Researcher: How does a helical binder hold a site of strands and loops, where greasy side chains lie among charges and exposed backbone? The target is a DUF7907 domain-containing protein from Cordycipitaceae, and the binder is a 66-residue minibinder.

Target: MKTAALANFTLASAMAVSAQNYQSKPFNIQIISEDANVNSQYIGACHSGAAIESLCLTTRPVTMHLNSTSERDPDGGLLTWLLPSNPPVDSAMRLVLNPSSNVAQAVFYPGPSGGEYVKFTDDKLVLLSNVDDTKVPIEAGNTKAFQRWFICDSYYSSYRYKTLSWVYGNAPPQNPTCVKVSVQRNYEEA

Starting binder: QEKEKKKKRKIRMLKFLLQFVVLNIKALKKAEEDGSDEEAKFILKSQLEKTIDMASDVLKALKKEQ

The predicted pose of the binder on its target:
Amino acid sequence: MKTAALANFTLASAMAVSAQNYQSKPFNIQIISEDANVNSQYIGACHSGAAIESLCLTTRPVTMHLNSTSERDPDGGLLTWLLPSNPPVDSAMRLVLNPSSNVAQAVFYPGPSGGEYVKFTDDKLVLLSNVDDTKVPIEAGNTKAFQRWFICDSYYSSYRYKTLSWVYGNAPPQNPTCVKVSVQRNYEEA
Amino acid sequence: QEKEKKKKRKIRMLKFLLQFVVLNIKALKKAEEDGSDEEAKFILKSQLEKTIDMASDVLKALKKEQ
């Protein structure tokens, strides 16, 4: 395996894109913003019901990983936090749309099903899309990186937090509490 | 009045998501024809699945208000 890994990684990585076989070094994520009330804080995992945690704004970081399908691209995959259940389970970030708005809140949900494929570019969290929903009319044909991240007051199952959120389209967030942010990866060195 | 505003927003979001679905299907078809690599096709399939799921959720929310 290891001796043939380079050639096998090239072919196996292409073939195993759907399998989450690789885990990154540990990191936390930090919020960068012109708004002093949110700047330099971190994203935690805040209880939001049955094994579901909100990606909440906190002063104490939690350890996260990317679970990816390829060592060829260590910057792409599912953003995960280890749910301290018995047995422990990786919870992947997914985006949950408020149906009455253009704002989706981020939650950690146990297992990889429904997890959002994300990337880090220059240590900034992005979503890749072949559809540019910031254009009117919406455009397709070129995969681009988007960073429409915000911190918004959100509810999930009667829990309320300031959470990492994504805004679809070219309109301002349809939640007046939203503050524009960048999401930075900070590797934790063991 | 507030209910009617929320209903209109859901319909607008559903229309937006359906446009997104159509464009993702076209992009996936082109990627298959062009022989795009597996990672590119995976991203397109993942985005299509999630967009369909979101559209389904919006539709469920609309049915609850009826």
């Amino acid at each position: 395996m290891k001796t043939a890994a380079l050639a096998n990684f090239t072919l196996a990585s292409a073939m195993a894109v759907s399998a989450q076989n690789y885990q990154s070094k540990p990191f936390n994520i930090q919020i960068i913003s012109e708004d002093a009330n949110v700047n330099s804080q971190y994203i935690g995992a805040c209880h939001s019901g049955a094994a579901i945690e909100s990606l909440c704004l906190t002063t104490r970081p939690v350890t996260m990983h990317l679970n990816s399908t390829s060592e060829r691209d260590p910057d792409g995959g599912l953003l995960t936090w280890l749910l301290p259940s018995n047995p422990p389970v990786d919870s992947a970030m997914r985006l949950v749309l408020n149906p009455s708005s253009n704002v989706a809140q981020a939650v950690f949900y146990p297992g990889p099903s429904g997890g959002e494929y994300v990337k880090f570019t220059d240590d900034k969290l992005v979503l890749l899309s072949n559809v540019d929903d910031t254009k009117v009319p919406i455009e397709a044909g070129n995969t681009k990186a988007f960073q429409r991240w915000f911190i918004c007051d959100s509810y999930y199952s009667s829990y309320r937090y300031k959470t990492l959120s994504w805004v679809y389209g070219n309109a301002p967030p349809q939640n007046p509490t939203c503050v524009k942010v960048s999401v930075q990866r900070n590797y934790e060195e063991a | 009045q507030e209910k009617e505003k929320k209903k209109k927003r859901k319909i607008r979001m559903l229309k937006f998501l359906l446009q997104f679905v159509v464009l993702n299907i076209k992009a996936l078809k082109k990627a298959e024809e062009d022989g795009s690599d597996e990672e590119a096709k995976f991203i397109l399939k993942s985005q299509l699945e999630k967009t369909i799921d979101m559209a389904s959720d919006v539709l469920k929310a609309l049915k609850k208000e009826q």

Modeller: It has to cover the nonpolar patches while giving the polar groups partners. All structures and binding outcomes here are computed, not measured. Mutations are always in the binder, the residues they contact are the target's, and the parent is the best design so far.

Researcher: I43, on helix 2, rests against target Y117. Is I43R an improvement over the starting design?

Modeller: Yes, a predicted improvement, and it becomes the parent. R43 keeps Y117, reaches L128 and hydrogen-bonds to N130. Arginine probably suits this mixed surface because its long stem can pack while its tip bonds.

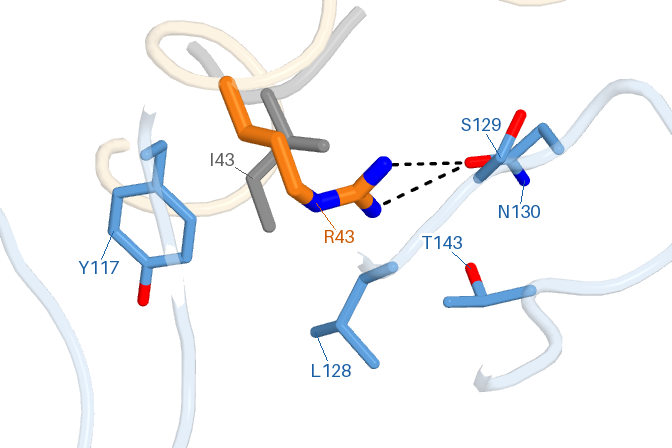
I43R beside target Y117, L128 and N130, with the old side chain gray, the new one orange and target residues blue. In every panel, a dashed line is a polar contact in that particular model; the text goes by what most predictions agree on, which may be fewer bonds.

Researcher: On helix 1, R9 grazes target S100 and K10 hydrogen-bonds to it. What is the expected outcome of R9F+K10A?

Modeller: Likely impaired relative to the parent. F9 lies against S100, S101, N102 and Q174, while A10 only brushes P99. Trading a hydrogen bond for a ring among polar groups may be the cost.

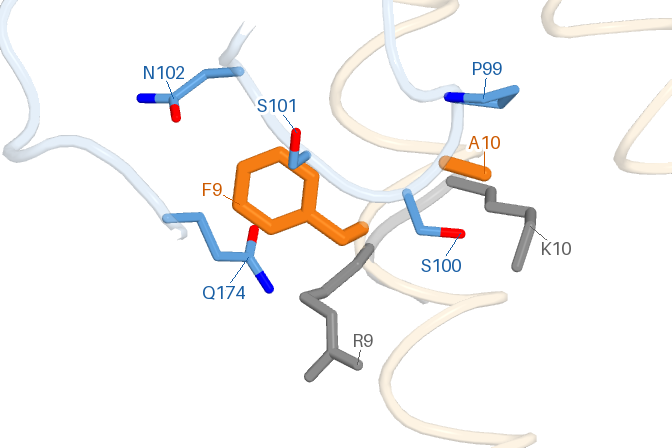
R9F+K10A near target P99, S100, S101, N102 and Q174.

Researcher: F16 contacts target D133, I138 and Y168. E39 hydrogen-bonds to Y117 but sits near the like-charged D73. Does F16P+E39Q enhance binding?

Modeller: No, predicted binding falls sharply, and the binder cannot be placed with confidence. I suspect the proline, which removes an interface ring and tends to break helices, but the pair doesn't isolate it.

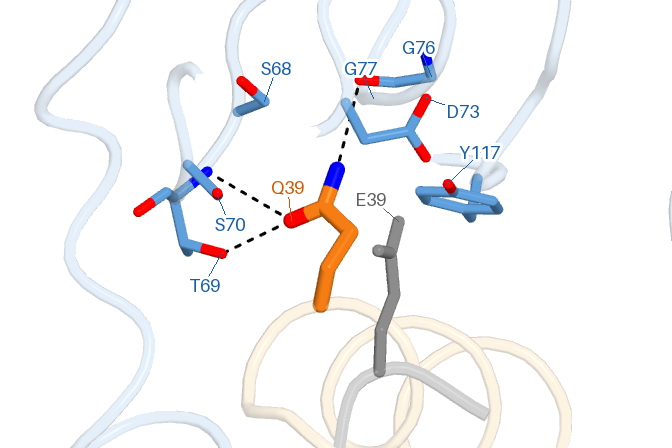
E39Q with target S70, D73 and Y117.

Researcher: Would F16K alone, replacing that same ring, help or hurt?

Modeller: Hurt, by the prediction. K16 only skims I138 and G169, and binder L23 loses I138 and E139. Even with D133 nearby, a positive charge seems a poor substitute for a broad nonpolar face.

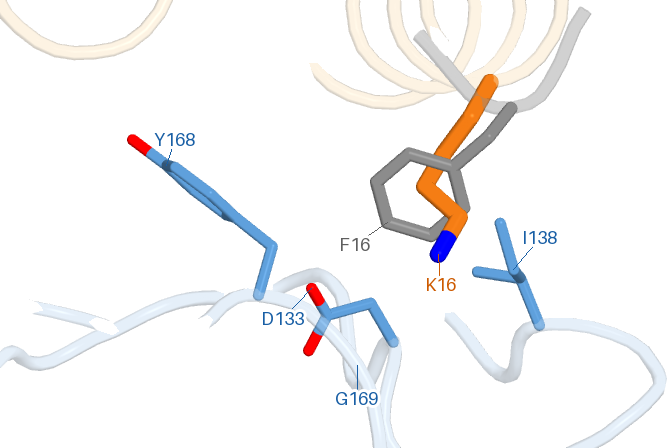
F16K with target D133, I138, Y168 and G169.

Researcher: L23 covers target V131 and I138 through A140, E39 is still near D73, and K50 forms a salt bridge with E116. Tell me if L23G+E39I+K50R compromises binding.

Modeller: It doesn't; predicted binding strengthens, and this is the new parent. G23 keeps little contact, but binder F20 picks up I138. I39 nestles against S70, R72 and D73. R50 hydrogen-bonds to the L95 backbone and lies against R94, despite their like charges. Relieving the repulsion at D73 may help, though none of the three can be credited separately.

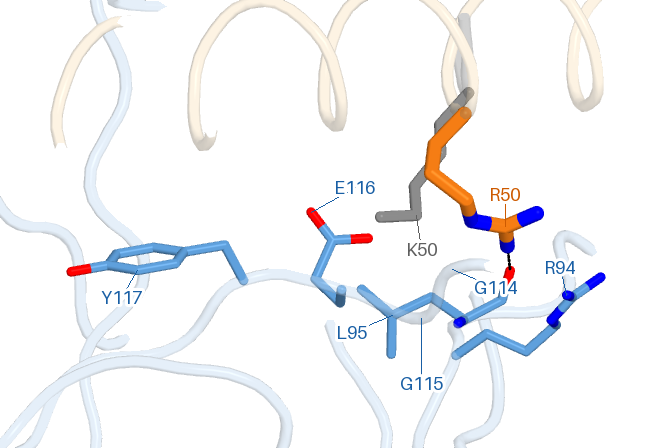
K50R among target R94, L95, G115 and E116.

Researcher: F20 now touches target V131, D133, I138 and Y168. I39 has its S70, R72 and D73 contacts, and R43 bonds to N130 and T143. Is F20L+I39V+R43Q an improvement?

Modeller: No, a predicted step backward. L20 keeps only V131 and I138, V39 has no lasting contact, and Q43 just grazes Y117. All three are smaller, so lost reach is a plausible cause.

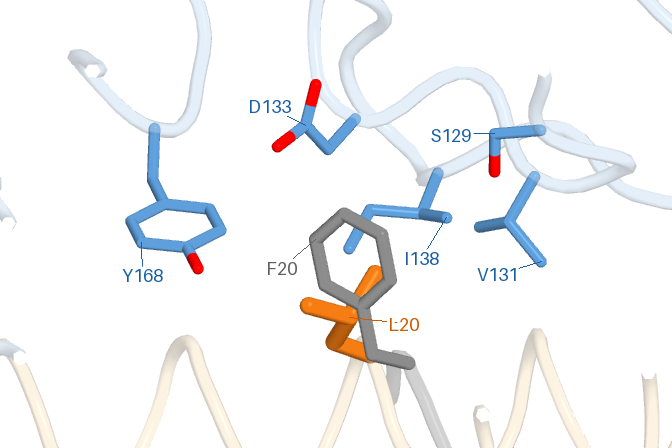
F20L with target V131, D133, I138 and Y168.

Researcher: Q19 leans on target I138. What do you expect from Q19E?

Modeller: Likely comparable to the parent, which stays. E19 touches I138 only lightly, suggesting that this contact contributes little.

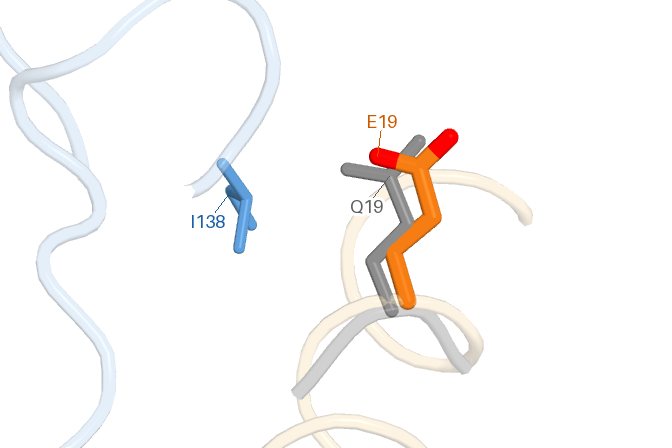
Q19E beside target I138.

Researcher: L17 makes slight contact with target L97. Does L17Y enhance binding?

Modeller: No, it greatly reduces modelled binding. Y17 reaches L97 and Y168, but the binder shifts and its M13 loses L97 and N102. The ring apparently makes room at a neighbor's expense.

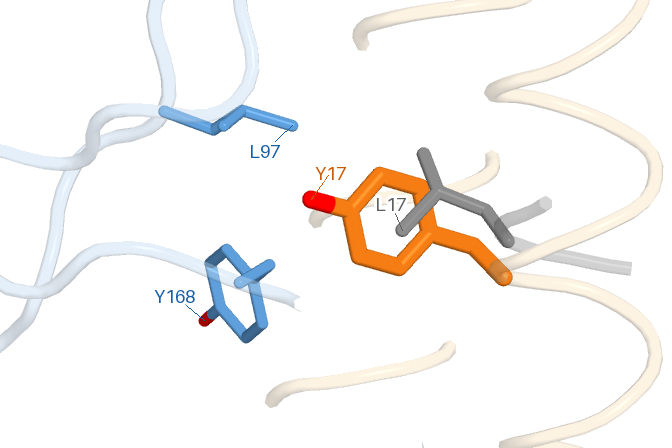
L17Y with target L97 and Y168.

Researcher: M54 sits against target L95, L97 and Y168. Would M54Y help or hurt?

Modeller: Neither, really, in the prediction, so methionine stays. Y54 keeps L97 and Y168 and hydrogen-bonds to the L95 backbone. Contacts lost elsewhere, such as binder I39 with R72, may offset that bond.

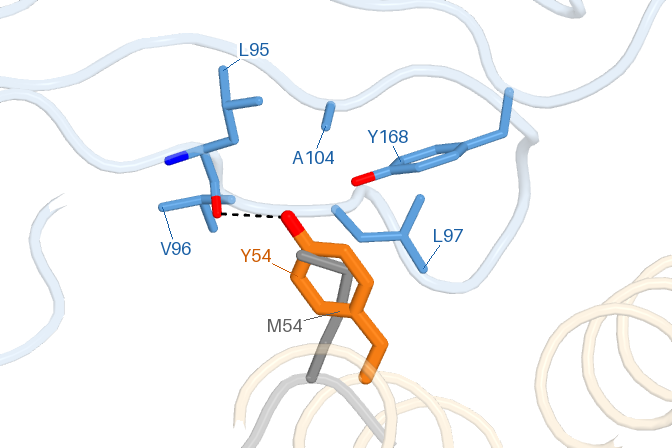
M54Y with target L95, L97 and Y168.

Researcher: Back to F20, on the target's V131 and I138 patch, and R43, bonded to N130 and T143. Does F20Y+R43L compromise binding?

Modeller: Yes, predicted binding is badly compromised. Y20 gains a hydrogen bond to S129 but gives up I138. L43 keeps only Y117, and binder I39 loses its loop contacts. Losing arginine's bonds would fit the earlier mutants, although the added hydroxyl could also be costly.

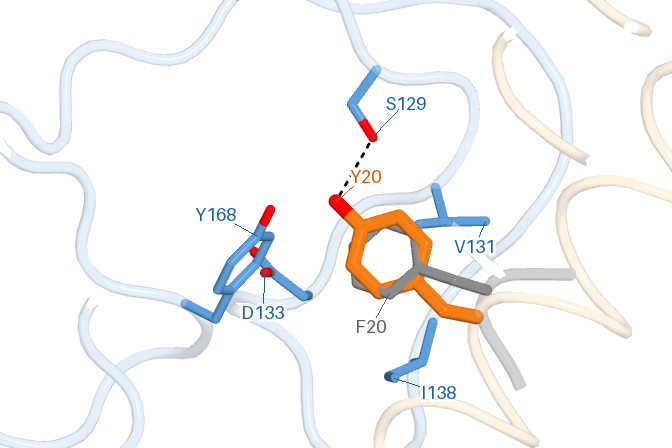
F20Y with target S129, V131, D133, I138 and Y168.

Researcher: L44 brushes target N130, and A61 rests on P99. Is L44Q+A61L an improvement?

Modeller: No, a large predicted step backward. Q44 hydrogen-bonds to N130 and L61 still meets P99, while binder F20 loses I138. These contacts don't explain so large a drop.

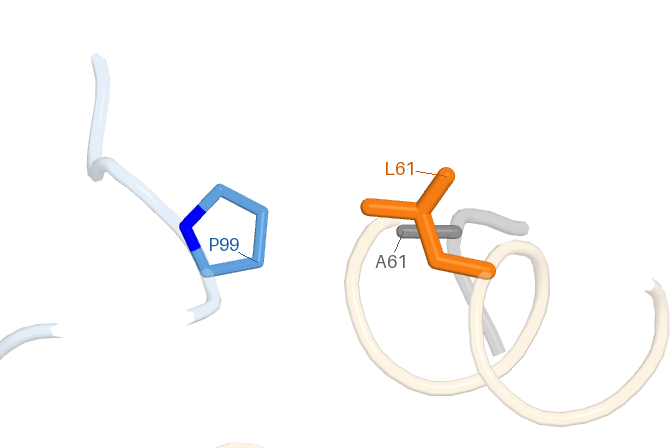
A61L beside target P99.

Researcher: L17 and L44 have only glancing contacts, with target L97 and N130 respectively. What is the expected outcome of L17F+L44F?

Modeller: Likely much impaired. F17 reaches L97 and Y168, and F44 lies on N130, but binder M13 again loses L97, and R43 loses its T143 bond. The resemblance to L17Y suggests crowding at 17, though F44 may contribute.

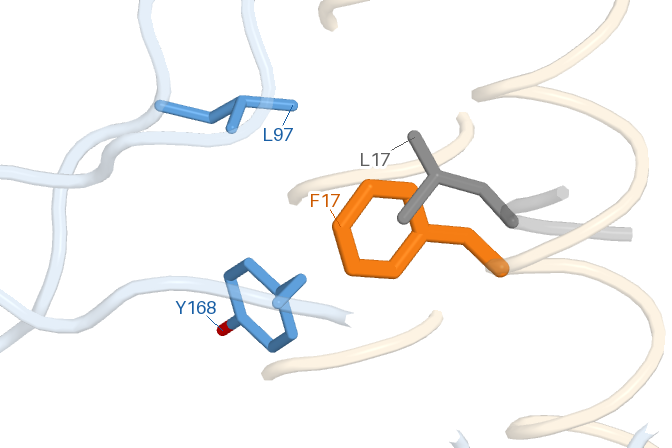
L17F with target L97 and Y168.

Researcher: I39 contacts target S70, R72 and D73, and Q47 hydrogen-bonds to the L128 backbone. Does I39D+Q47M enhance binding?

Modeller: No, computed binding drops steeply. D39 gains a salt bridge with R72 and hydrogen bonds to T69 and S70. M47 lies against L128 and S129 without the backbone bond, and binder R43 loses both its hydrogen bonds. The new polar contacts may not repay those losses.

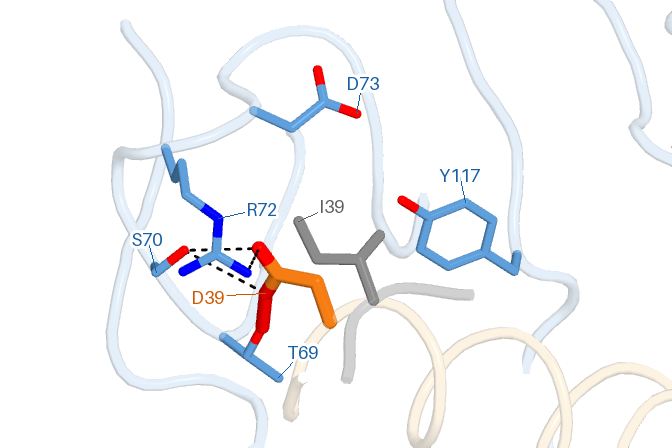
I39D with target T69, S70, R72 and D73.

Researcher: R9 lies against target S100, while T51 has no consistent partner. Would R9N+T51K help or hurt?

Modeller: Help, as predicted, and it becomes the parent. N9 only skims S100 and Q174, while K51 reaches Y168. Binder S46 also gains a bond to the Y117 backbone. Lysine's stem against the Y168 ring is a plausible benefit, but neither mutation appears alone.

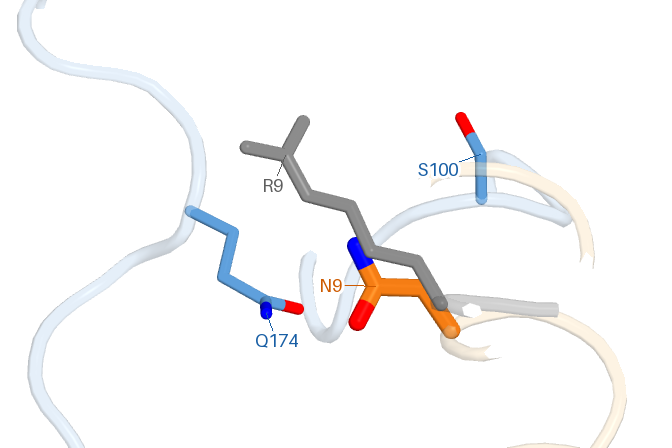
R9N near target S100 and Q174.

Researcher: E38 grazes target T69. R50 now contacts R94 and G114 through E116, bonding to the G114 backbone, and M54 covers L95, L97 and Y168. Tell me if E38Y+R50N+M54Y compromises binding.

Modeller: Yes, the prediction is weaker binding. Y38 still hardly meets T69, and Y54 bonds to Y168 and the L95 backbone, but N50 keeps only faint contacts and the binder shifts. Since M54Y was neutral in an earlier parent, shortening residue 50 is the likelier cause.

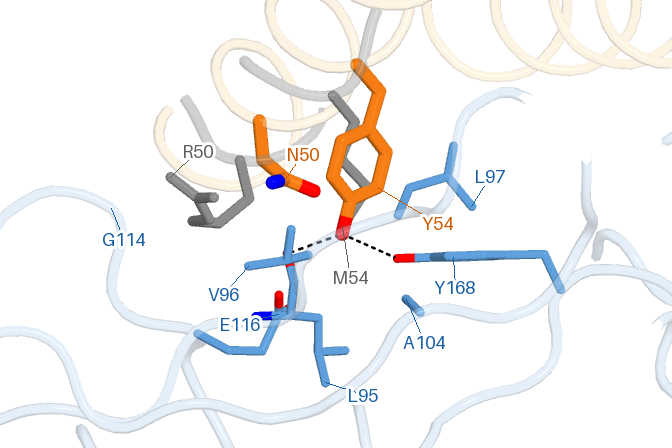
R50N+M54Y with target L95, L97, G114, E116 and Y168.

Researcher: S46 bonds to the target backbone at G115 and Y117, Q47 does so at L128, and A61 touches P99. Is S46V+Q47N+A61N an improvement?

Modeller: No, it's predicted to be on par, so the parent stays. V46 swaps hydrogen bonds for packing on E116 and Y117, N47 keeps the L128 bond, and N61 keeps P99. Binder R50 gains a salt bridge with E116, so gains and losses may balance.

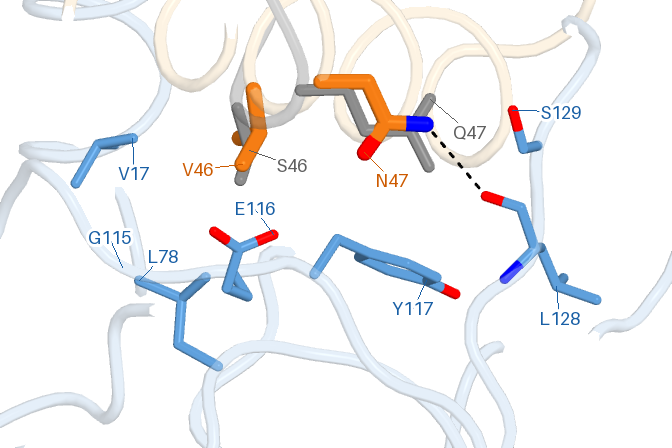
S46V+Q47N with target G115, E116, Y117 and L128.

Researcher: F42 contacts target Q20, T69, L78 and Y117, while L48 has no regular partner. What do you expect from F42R+L48M?

Modeller: Likely comparable, and it isn't kept. R42 hydrogen-bonds to T69, M48 stays out of contact, and binder S46 loses its backbone bonds. The contacts don't explain why losing the ring costs so little.

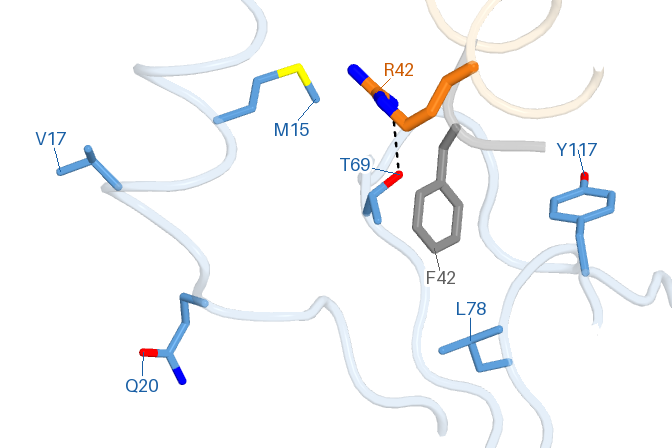
F42R with target Q20, T69, L78 and Y117.

Researcher: Which design comes out best overall?

Modeller: The one carrying R9N+L23G+E39I+R43 from I43R, together with K50R+T51K. It is predicted to bind far better than the start, and its modelled interface is confident.

Final binder: QEKEKKKKNKIRMLKFLLQFVVGNIKALKKAEEDGSDEIAKFRLKSQLERKIDMASDVLKALKKEQ

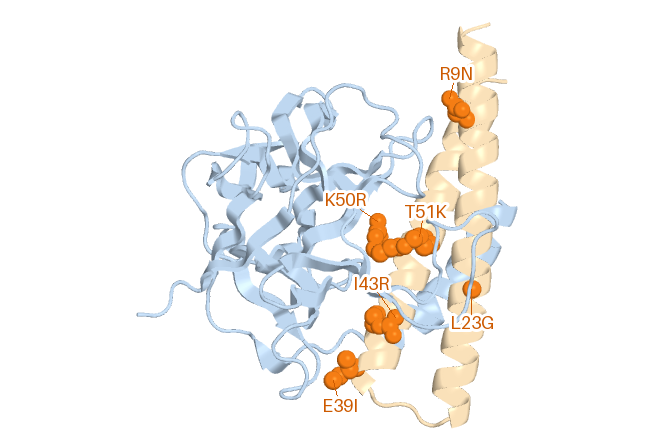
The whole final complex, with the target pale blue, the binder pale orange and side chains that differ from the start as orange spheres.

Researcher: So what does this target want from a binder?

Modeller: The predictions favor nonpolar packing bordered by side chains that can hydrogen-bond. On helix 1, that means phenylalanines at 16 and 20 for the target's V131, I138 and Y168 patch, and M13 against L97. On helix 2, they favor arginine at 43 along Y117 and L128, and methionine or tyrosine at 54. From combined mutations, they also point to isoleucine at 39 by D73, an amide at 47 for the L128 backbone, arginine at 50 by the G114 loop and lysine at 51 on Y168. Positions 19, 42 and 46 look more tolerant.

They disfavor rings at 17, lysine or proline at 16 and, less certainly, shorter side chains at 43 and 50. A new hydrogen bond or salt bridge is no guarantee of better predicted binding, especially when neighboring residues lose their contacts.